Designing a nanobody against a DUF6626 family protein

The target is a DUF6626 family protein from Alteromonadales, possibly a single domain of it.

Target sequence: MQLQDVYAQLKSMNLCKSKYQFSSEFLGMSKGYYSSVVLTRNDKPSICVLSILEYTLKVLASANNGSKNMIAFGSQNKLLWLAEQVRFLIDENCRSRKRKVYSF

Starting nanobody (VHH): EVQLVESGGGLVQPGGSLRLSCTTSTSILSFLLMGWYRQAPGKQRELVASILRLGLRNYADSMKGRFTISRDNARNTVFLEMNNLTTEDTAVYYCNAIGESSRGEPEHYWGQGTQVTVSS

Computed backbone of the complex, before any changes:
């Protein structure tokens, strides 16, 4: 799953309305970051940007707790699954960098 | 440590309006998400509205158009403006804030709730 898939899912769930809101509210970057840097320039987001996204998805999932005593917007399971996909992207980036960590 | 204090509840006639306030003991910007929930007797607690740190708002479908969530960062306060109230809006209204624990997991903070009663 790519970052564009995360955006599309959030938009289909009505949790994000625009690429500007995705950049600022979910990625913690300037309003133009997603469209210009990610989509147009095809630059990979940093681990820090992906970590902010993962956390934001976990926050939304916790607000959408599926317990019998709490009803919230969106699917908690889908939001947790999206956060897991972002964690997977972070882990892949960390694996590609481990040669530097272990070089002595 | 983190305390949320709701106010503005009370008795109101059908068609009336109320404005709820929730003041935090810490900077409101430290919370990624704040929101209002409500629970009527015998019912599940349900999300009414939420606001992300930079102002992205979401509403439950049944509240859309009647309720407005807003925030005042300088006063560390989030508001719920409720209009055209009906007896079905009678509930305890809870403020919620979601911050980060020392372990990086979402941590919920709740107020004690404020009663809203809509009755003629």
């Amino acid at each position: 799953m790519q970052l564009q898939d995360v955006y599309a899912q959030l938009k289909s769930m009505n949790l994000c309305k625009s690429k500007y809101q995705f950049s600022s509210e979910f990625l913690g970057m300037s309003k133009g970051y997603y469209s210009s840097v990610v989509l147009t320039r095809n630059d990979k987001p940093s681990i820090c940007v992906l970590s902010i996204l993962e956390y934001t998805l976990k926050v939304l999932a916790s607000a959408n707790n599926g317990s019998k005593n709490m009803i919230a917007f969106g699917s908690q399971n889908k939001l947790l699954w999206l956060a897991e996909q972002v964690r997977f992207l972070i882990d892949e980036n960390c694996r590609s960098r481990k040669r530097k960590v272990y070089s002595f | 440590e983190v305390q949320l204090v709701e106010s503005g509840g009370g008795l109101v006639q059908p068609g009336g309006s109320l404005r709820l306030s929730c003041t935090t003991s810490t900077s409101i910007l430290s919370f990624l998400l704040m929101g209002w929930y409500r629970q009527a007797p015998g019912k599940q607690r349900e999300l009414v509205a939420s606001i992300l740190r930079l102002g992205l708002r979401n509403y439950a479908d049944s509240m859309k158009g009647r309720f407005t969530i807003s925030r005042d960062n300088a006063r560390n306060t989030v508001f719920l403006e409720m209009n055209n109230l009906t007896t079905e809006d009678t509930a305890v209204y809870y403020c919620n804030a979601i911050g980060e624990s020392s372990r990086g997991e979402p941590e919920h903070y709740w107020g004690q709730g404020t009663q809203v009663t809509v009755s003629s």

The site is mostly helical, with target Glu25 and Phe26 in one stretch and Tyr55, Thr56, Val59, Leu60 and Ser62 in another. Both chains are numbered sequentially, without an antibody numbering scheme. All structures and effects described here are computed, and none has been confirmed by experiment. Each candidate alters the working design, the best binder so far.

1. Problem: Binder Leu54 in CDR2 rests against target Ser24 and Glu25, with a backbone hydrogen bond to the latter. What does Leu54 to Ile do? Solution: It is expected to reduce affinity sharply, so Leu54 stays. No reliable binding arrangement emerges, perhaps because isoleucine branches next to the backbone and strains the loop.

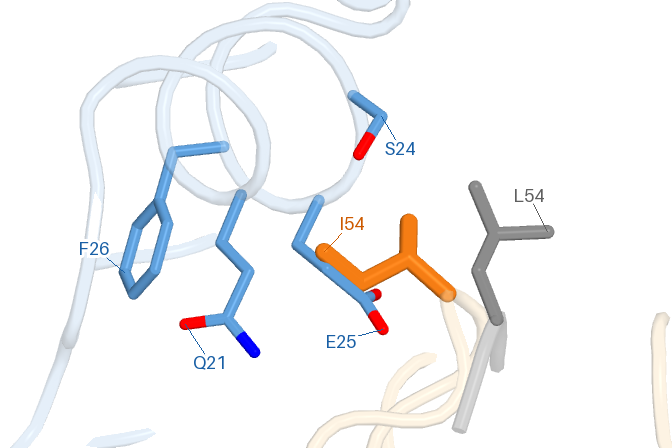
Leu54 to Ile is overlaid on the earlier pose, with the old side chain gray, the new one orange, and target Gln21, Ser24, Glu25 and Phe26 blue. Only one of the repeated predictions is pictured each time, with dashes for its possible hydrogen bonds; only those that persist from model to model count as bonds in the text.

2. Problem: Binder Leu56 in CDR2 touches target Glu25 and Phe26, and its backbone bonds to Glu25. How does Leu56 to Lys fare? Solution: A large reduction in affinity is expected, and leucine remains. The binder cannot be placed with confidence. Despite the nearby glutamate, a charge may be unwelcome beside target Phe26.

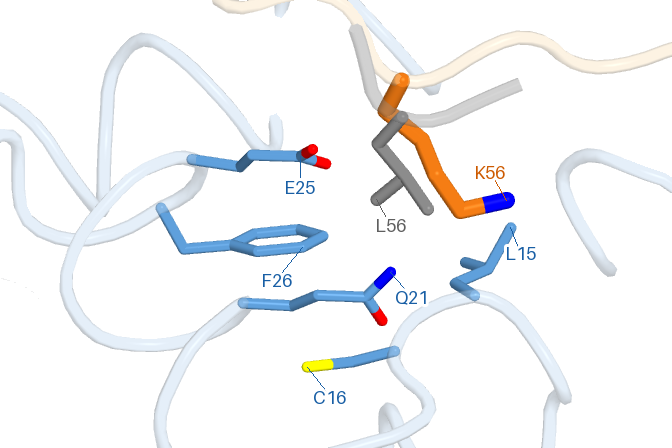
Leu56 to Lys is shown with target Gln21, Glu25 and Phe26.

3. Problem: Binder Leu29 in CDR1 has no lasting contact with the target. What follows from Leu29 to Asp? Solution: The substitution is expected to enhance affinity and enters the working design. Asp29 also lacks a steady partner. Elsewhere, binder Leu33, Glu46 and Asn58 gain contact with target Leu60, Ile71 and Leu15, respectively, while binder Gln44 leaves target Lys68. The benefit is presumably indirect.

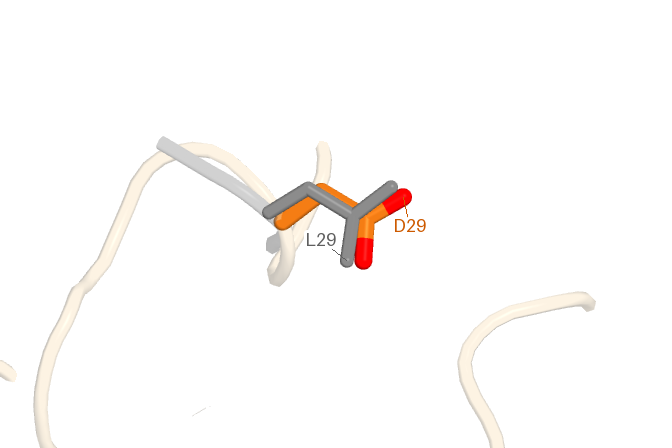
Leu29 to Asp is shown with no target residue near enough to draw.

4. Problem: Binder Ser50 in CDR2 only grazes target Phe73. What does Ser50 to Met bring? Solution: Predicted affinity is about the same, so serine stays. Methionine reaches target Leu60 and Phe73, and binder Gln44 regains target Lys68. Lost framework contacts with target Asn69, Met70 and Ile71 may cancel these gains.

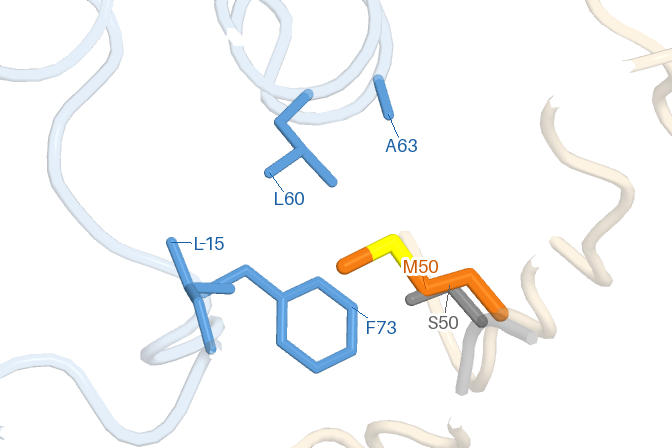
Ser50 to Met is shown with target Leu60, Ala63 and Phe73.

5. Problem: In CDR2, binder Leu52 and Leu56 both touch target Glu25 and Phe26, and Leu56 also meets target Gln21. What if Leu52 to Phe accompanies Leu56 to Tyr? Solution: Little change in affinity is expected, and neither is kept. Phe52 adds target Leu60, while Tyr56 gives up target Phe26. Binder Leu33 and Asn58 lose target Leu60 and Leu15, so gains and losses may balance.

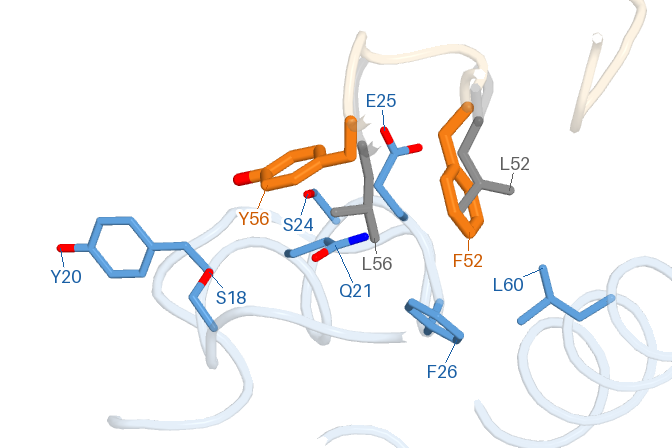
Leu52 to Phe and Leu56 to Tyr appear with target Gln21, Glu25, Phe26 and Leu60.

6. Problem: In CDR2, binder Arg53 brushes target Glu25, and binder Tyr59 brushes target Phe73. What comes of Arg53 to His with Tyr59 to Phe? Solution: The pair leaves expected affinity essentially unchanged and is set aside. His53 still skims target Glu25, Phe59 has no regular partner, and framework contacts with target Ile71 and Ala72 disappear. These contacts may be peripheral.

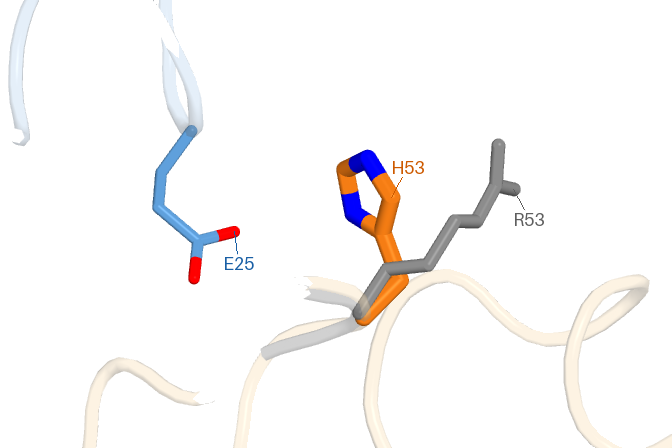
Arg53 to His is shown beside target Glu25.

7. Problem: Binder Leu56 lies against target Gln21, Glu25 and Phe26, while binder Glu105 in CDR3 hardly reaches target Tyr55. How do Leu56 to Phe and Glu105 to Asp fare together? Solution: They are expected to reduce affinity and are dropped. Phe56 trades target Phe26 for Leu15, Cys16 and Lys17, binder Asn58 loses target Leu15, and Asp105 holds no stable contact. This candidate alone cannot separate the two effects.

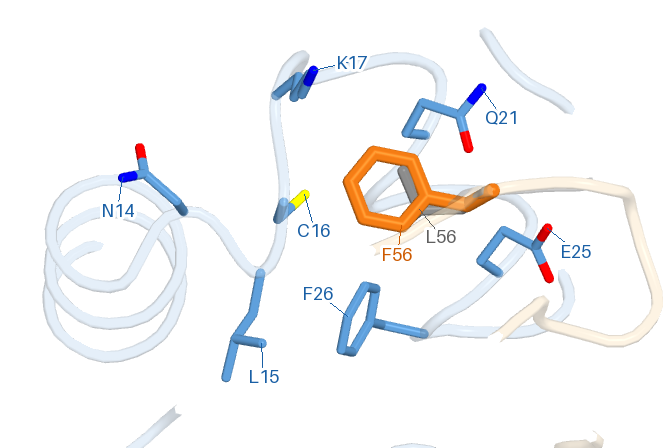
Leu56 to Phe is shown with target Leu15, Cys16, Lys17, Gln21, Glu25 and Phe26.

8. Problem: In CDR3, the backbone of binder Gly99 bonds to target Tyr55, while binder His108 hydrogen bonds to target Ser62 and touches Gly66. What do Gly99 to Phe and His108 to Gly do? Solution: Affinity is expected to fall steeply, and both are discarded. The modelled complex becomes uncertain. Crowding by the new ring, loss of the histidine's bonds, or both could be responsible.

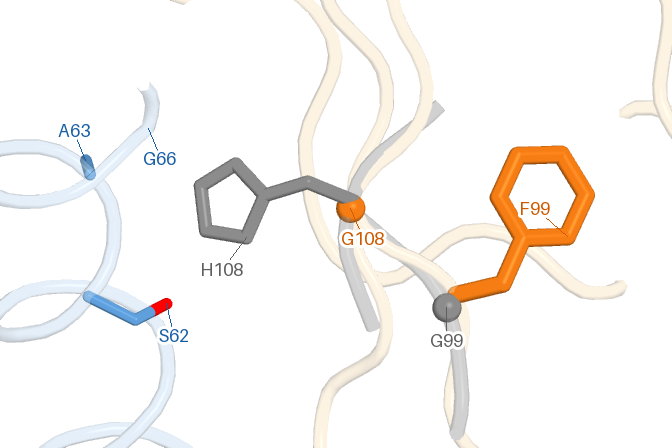
Gly99 to Phe and His108 to Gly are overlaid on the earlier pose with target Ser62, Ala63 and Gly66.

9. Problem: Binder Leu33 in CDR1 nestles against target Val59 and Leu60. What is the effect of Leu33 to Val? Solution: It is expected to reduce affinity greatly, so leucine is retained. No dependable docking is found. Valine is also hydrophobic, but may be too short to reach this patch.

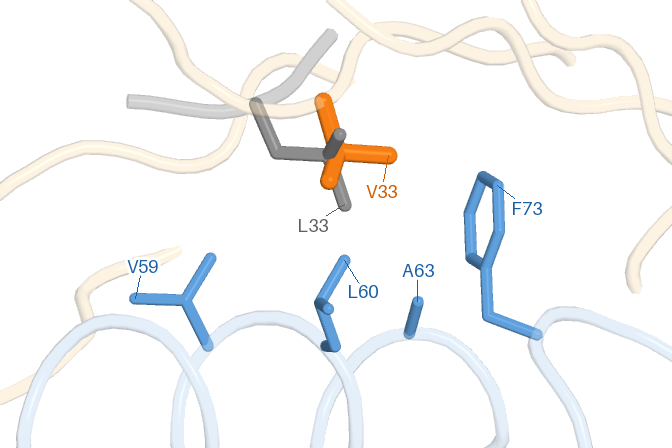
Leu33 to Val is shown with target Val59, Leu60, Ala63 and Phe73.

10. Problem: Binder Leu52 sits against target Glu25 and Phe26. What happens with Leu52 to Arg? Solution: Predicted affinity drops heavily, and the working design stands. The binder's placement is unresolved. A long, charged side chain probably suits the nonpolar surface around target Phe26 poorly.

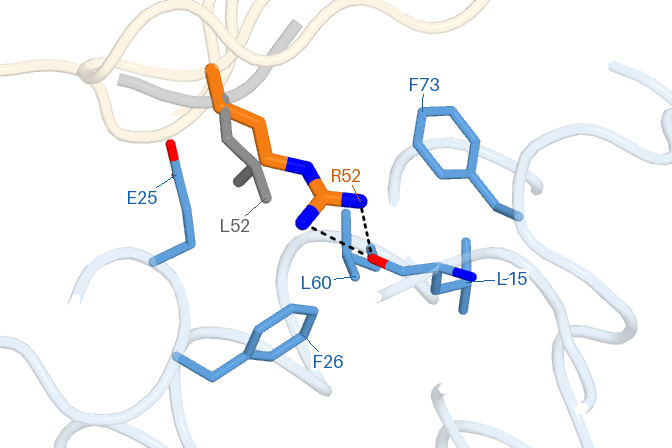
Leu52 to Arg is shown with target Glu25, Phe26 and Leu60.

11. Problem: Binder His108 hydrogen bonds to both the backbone and side chain of target Ser62 and touches Gly66. How does His108 to Asn fare? Solution: This candidate is expected to reduce affinity severely, so histidine stays. No convincing complex forms in the prediction. Asparagine can make hydrogen bonds too, which suggests that the ring's reach or shape matters.

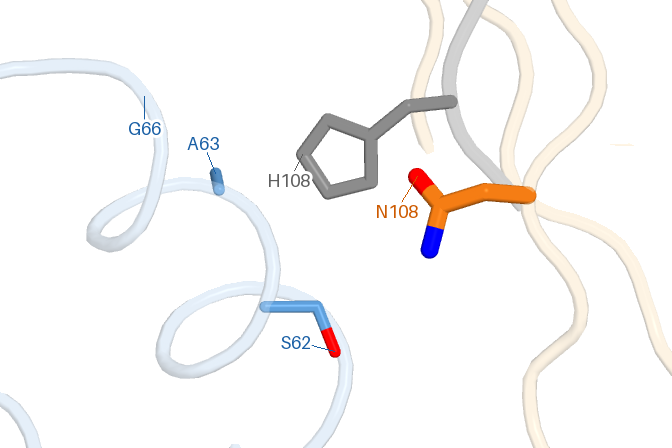
His108 to Asn is shown with target Ser62, Ala63 and Gly66.

12. Problem: Binder Leu56 contacts target Gln21, Glu25 and Phe26. What does Leu56 to Phe do alone? Solution: Reduced affinity is expected, and the substitution is not kept. The ring reaches target Leu15 and Lys17 but again loses Phe26. Binder Ser50 gains target Phe73, while contacts with target Leu60 and Ile71 are lost. A poorer fit at position 56 could therefore account for candidate 7 as well.

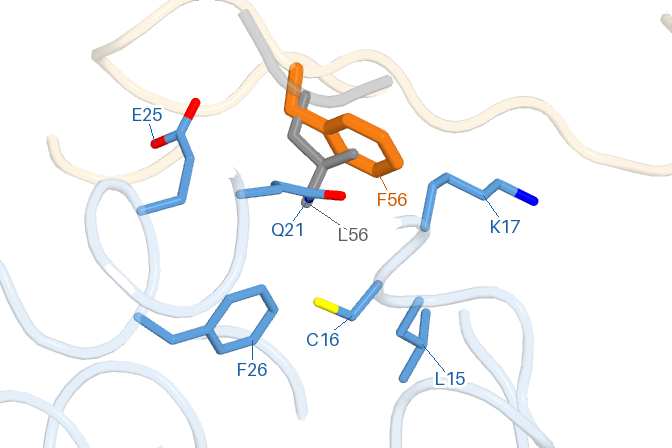
Leu56 to Phe appears with target Leu15, Lys17, Gln21, Glu25 and Phe26.

13. Problem: Besides those contacts, binder Leu56 makes a backbone hydrogen bond to target Glu25. What follows from Leu56 to Trp? Solution: It is expected to reduce affinity drastically, and leucine again remains. The binder shifts, leaving Trp56 against only target Lys17 and Gln21, without the bond to Glu25. Contacts with target Leu60, Asn69 and Met70 also go. The ring is probably too large for this space.

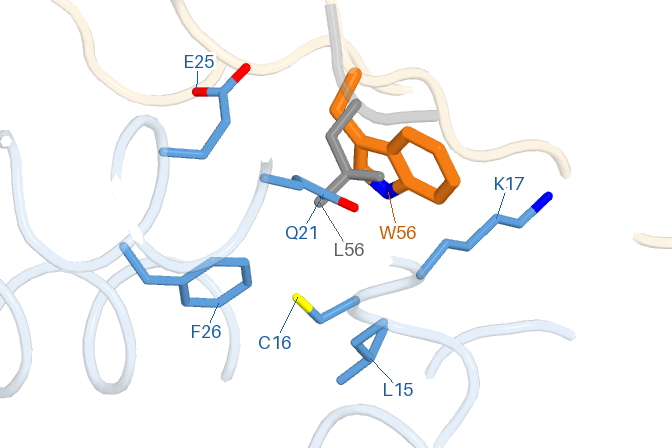
Leu56 to Trp is shown with target Lys17, Gln21, Glu25 and Phe26.

14. Problem: Binder Leu52 touches target Glu25 and Phe26, and binder Gly99 bonds through its backbone to target Tyr55. What comes of Leu52 to Phe with Gly99 to Thr? Solution: Together they are expected to enhance affinity, and both join the working design. Phe52 adds target Thr56 and Leu60, and Thr99 keeps the backbone bond, although framework contacts with target Asn69, Met70 and Ile71 lapse. Fuller packing or a stiffer CDR3 may help, but neither substitution is tested alone.

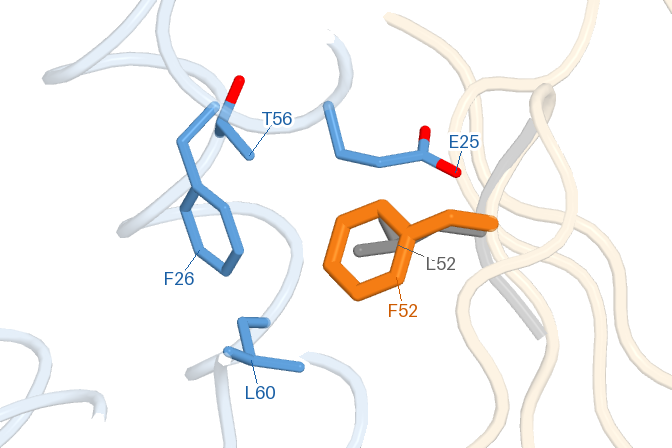
Leu52 to Phe is shown with target Glu25, Phe26, Thr56 and Leu60.

15. Problem: The backbone of binder Gly55 in CDR2 bonds to target Glu25, while binder Pro106 in CDR3 lies along target Tyr55, Lys58, Val59 and Ser62. What do Gly55 to Arg and Pro106 to Tyr do? Solution: A major reduction in affinity is expected, so neither is adopted. The prediction yields no trustworthy arrangement. Glycine and proline both shape loops, and replacing either could disturb the fit.

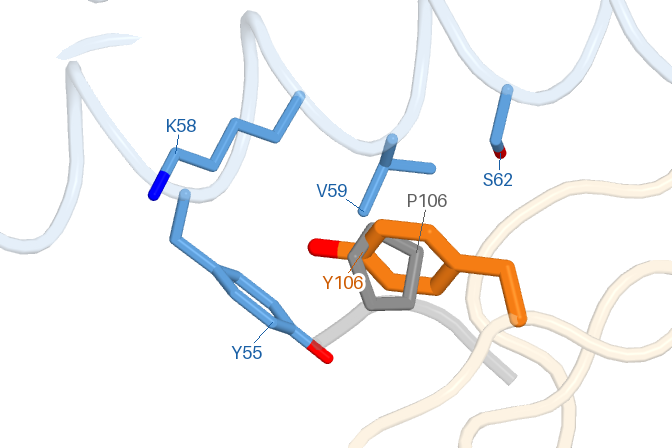
Pro106 to Tyr is shown with target Tyr55, Lys58, Val59 and Ser62.

16. Problem: Binder Phe52 meets target Glu25, Phe26, Thr56 and Leu60, and binder Ile98 in CDR3 meets target Val59 and Ala63. How does Phe52 to Trp fare with Ile98 to Leu? Solution: The pair is expected to reduce affinity sharply and is left out. Where the binder sits becomes unclear. Extra bulk at 52 or altered branching at 98 may spoil the packing.

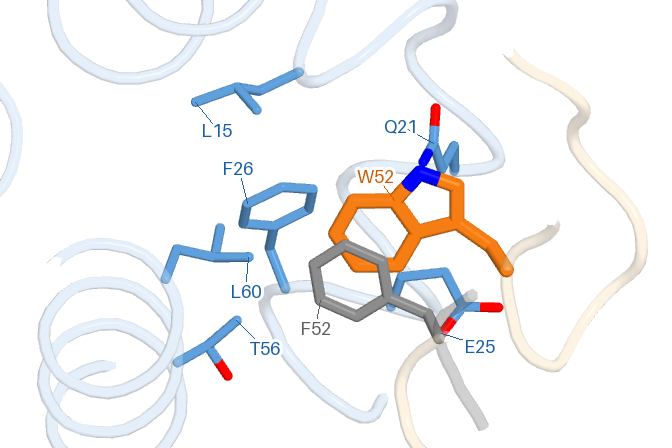
Phe52 to Trp is shown with target Glu25, Phe26, Thr56 and Leu60.

17. Problem: Binder Leu32 in CDR1 rests on target Tyr55, Thr56 and Val59. What does Leu32 to Lys bring? Solution: Enhanced affinity is expected, and the working design takes it up. Lys32 still touches target Thr56 and Val59, and hydrogen bonds to Thr56 and the backbone of Glu25. Binder positions 32 and 100 lose target Tyr55, and binder Ile98 loses target Ala63. Lysine's carbon chain probably preserves packing while its amine links the two stretches of the site.

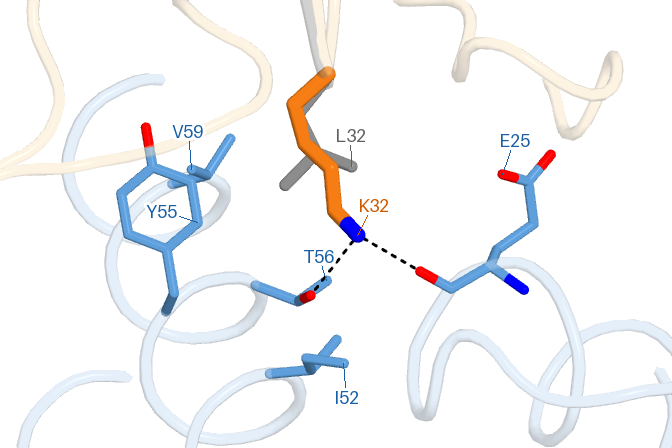
Leu32 to Lys is shown with target Glu25, Tyr55, Thr56 and Val59.

The best design overall carries Leu29 to Asp, Leu32 to Lys, Leu52 to Phe and Gly99 to Thr. Its interface is modelled with confidence, and its expected affinity is far above that of the starting nanobody.

Final sequence: EVQLVESGGGLVQPGGSLRLSCTTSTSIDSFKLMGWYRQAPGKQRELVASIFRLGLRNYADSMKGRFTISRDNARNTVFLEMNNLTTEDTAVYYCNAITESSRGEPEHYWGQGTQVTVSS

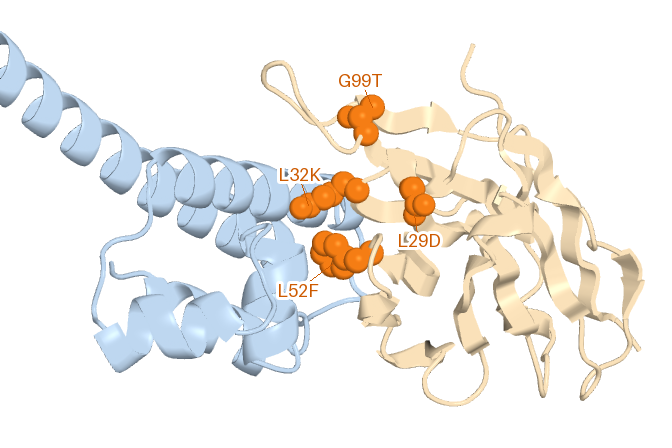
The final complex shows the target in pale blue, the binder in pale orange, and the substituted side chains as orange spheres.

The predictions favor a binder that holds both stretches of the site. Around target Glu25 and Phe26, they favor backbone hydrogen bonds from binder Leu54, Gly55 and Leu56, with a nonpolar side chain at 52, best as Phe accompanied by Thr99. Along the target helix from Tyr55 to Ser62, they favor nonpolar packing by binder Leu33, Ile98 and Pro106, and hydrogen bonds from Thr99 and His108. Binder Lys32 bridges the stretches, while Asp29 appears to help from outside the interface.

The predictions argue against positive charge at binder positions 52 and 56, and against Phe or Trp at 56. They also disfavor the seemingly mild choices of Ile at 54, Val at 33 and Asn at 108, where shape appears to matter as much as chemical class.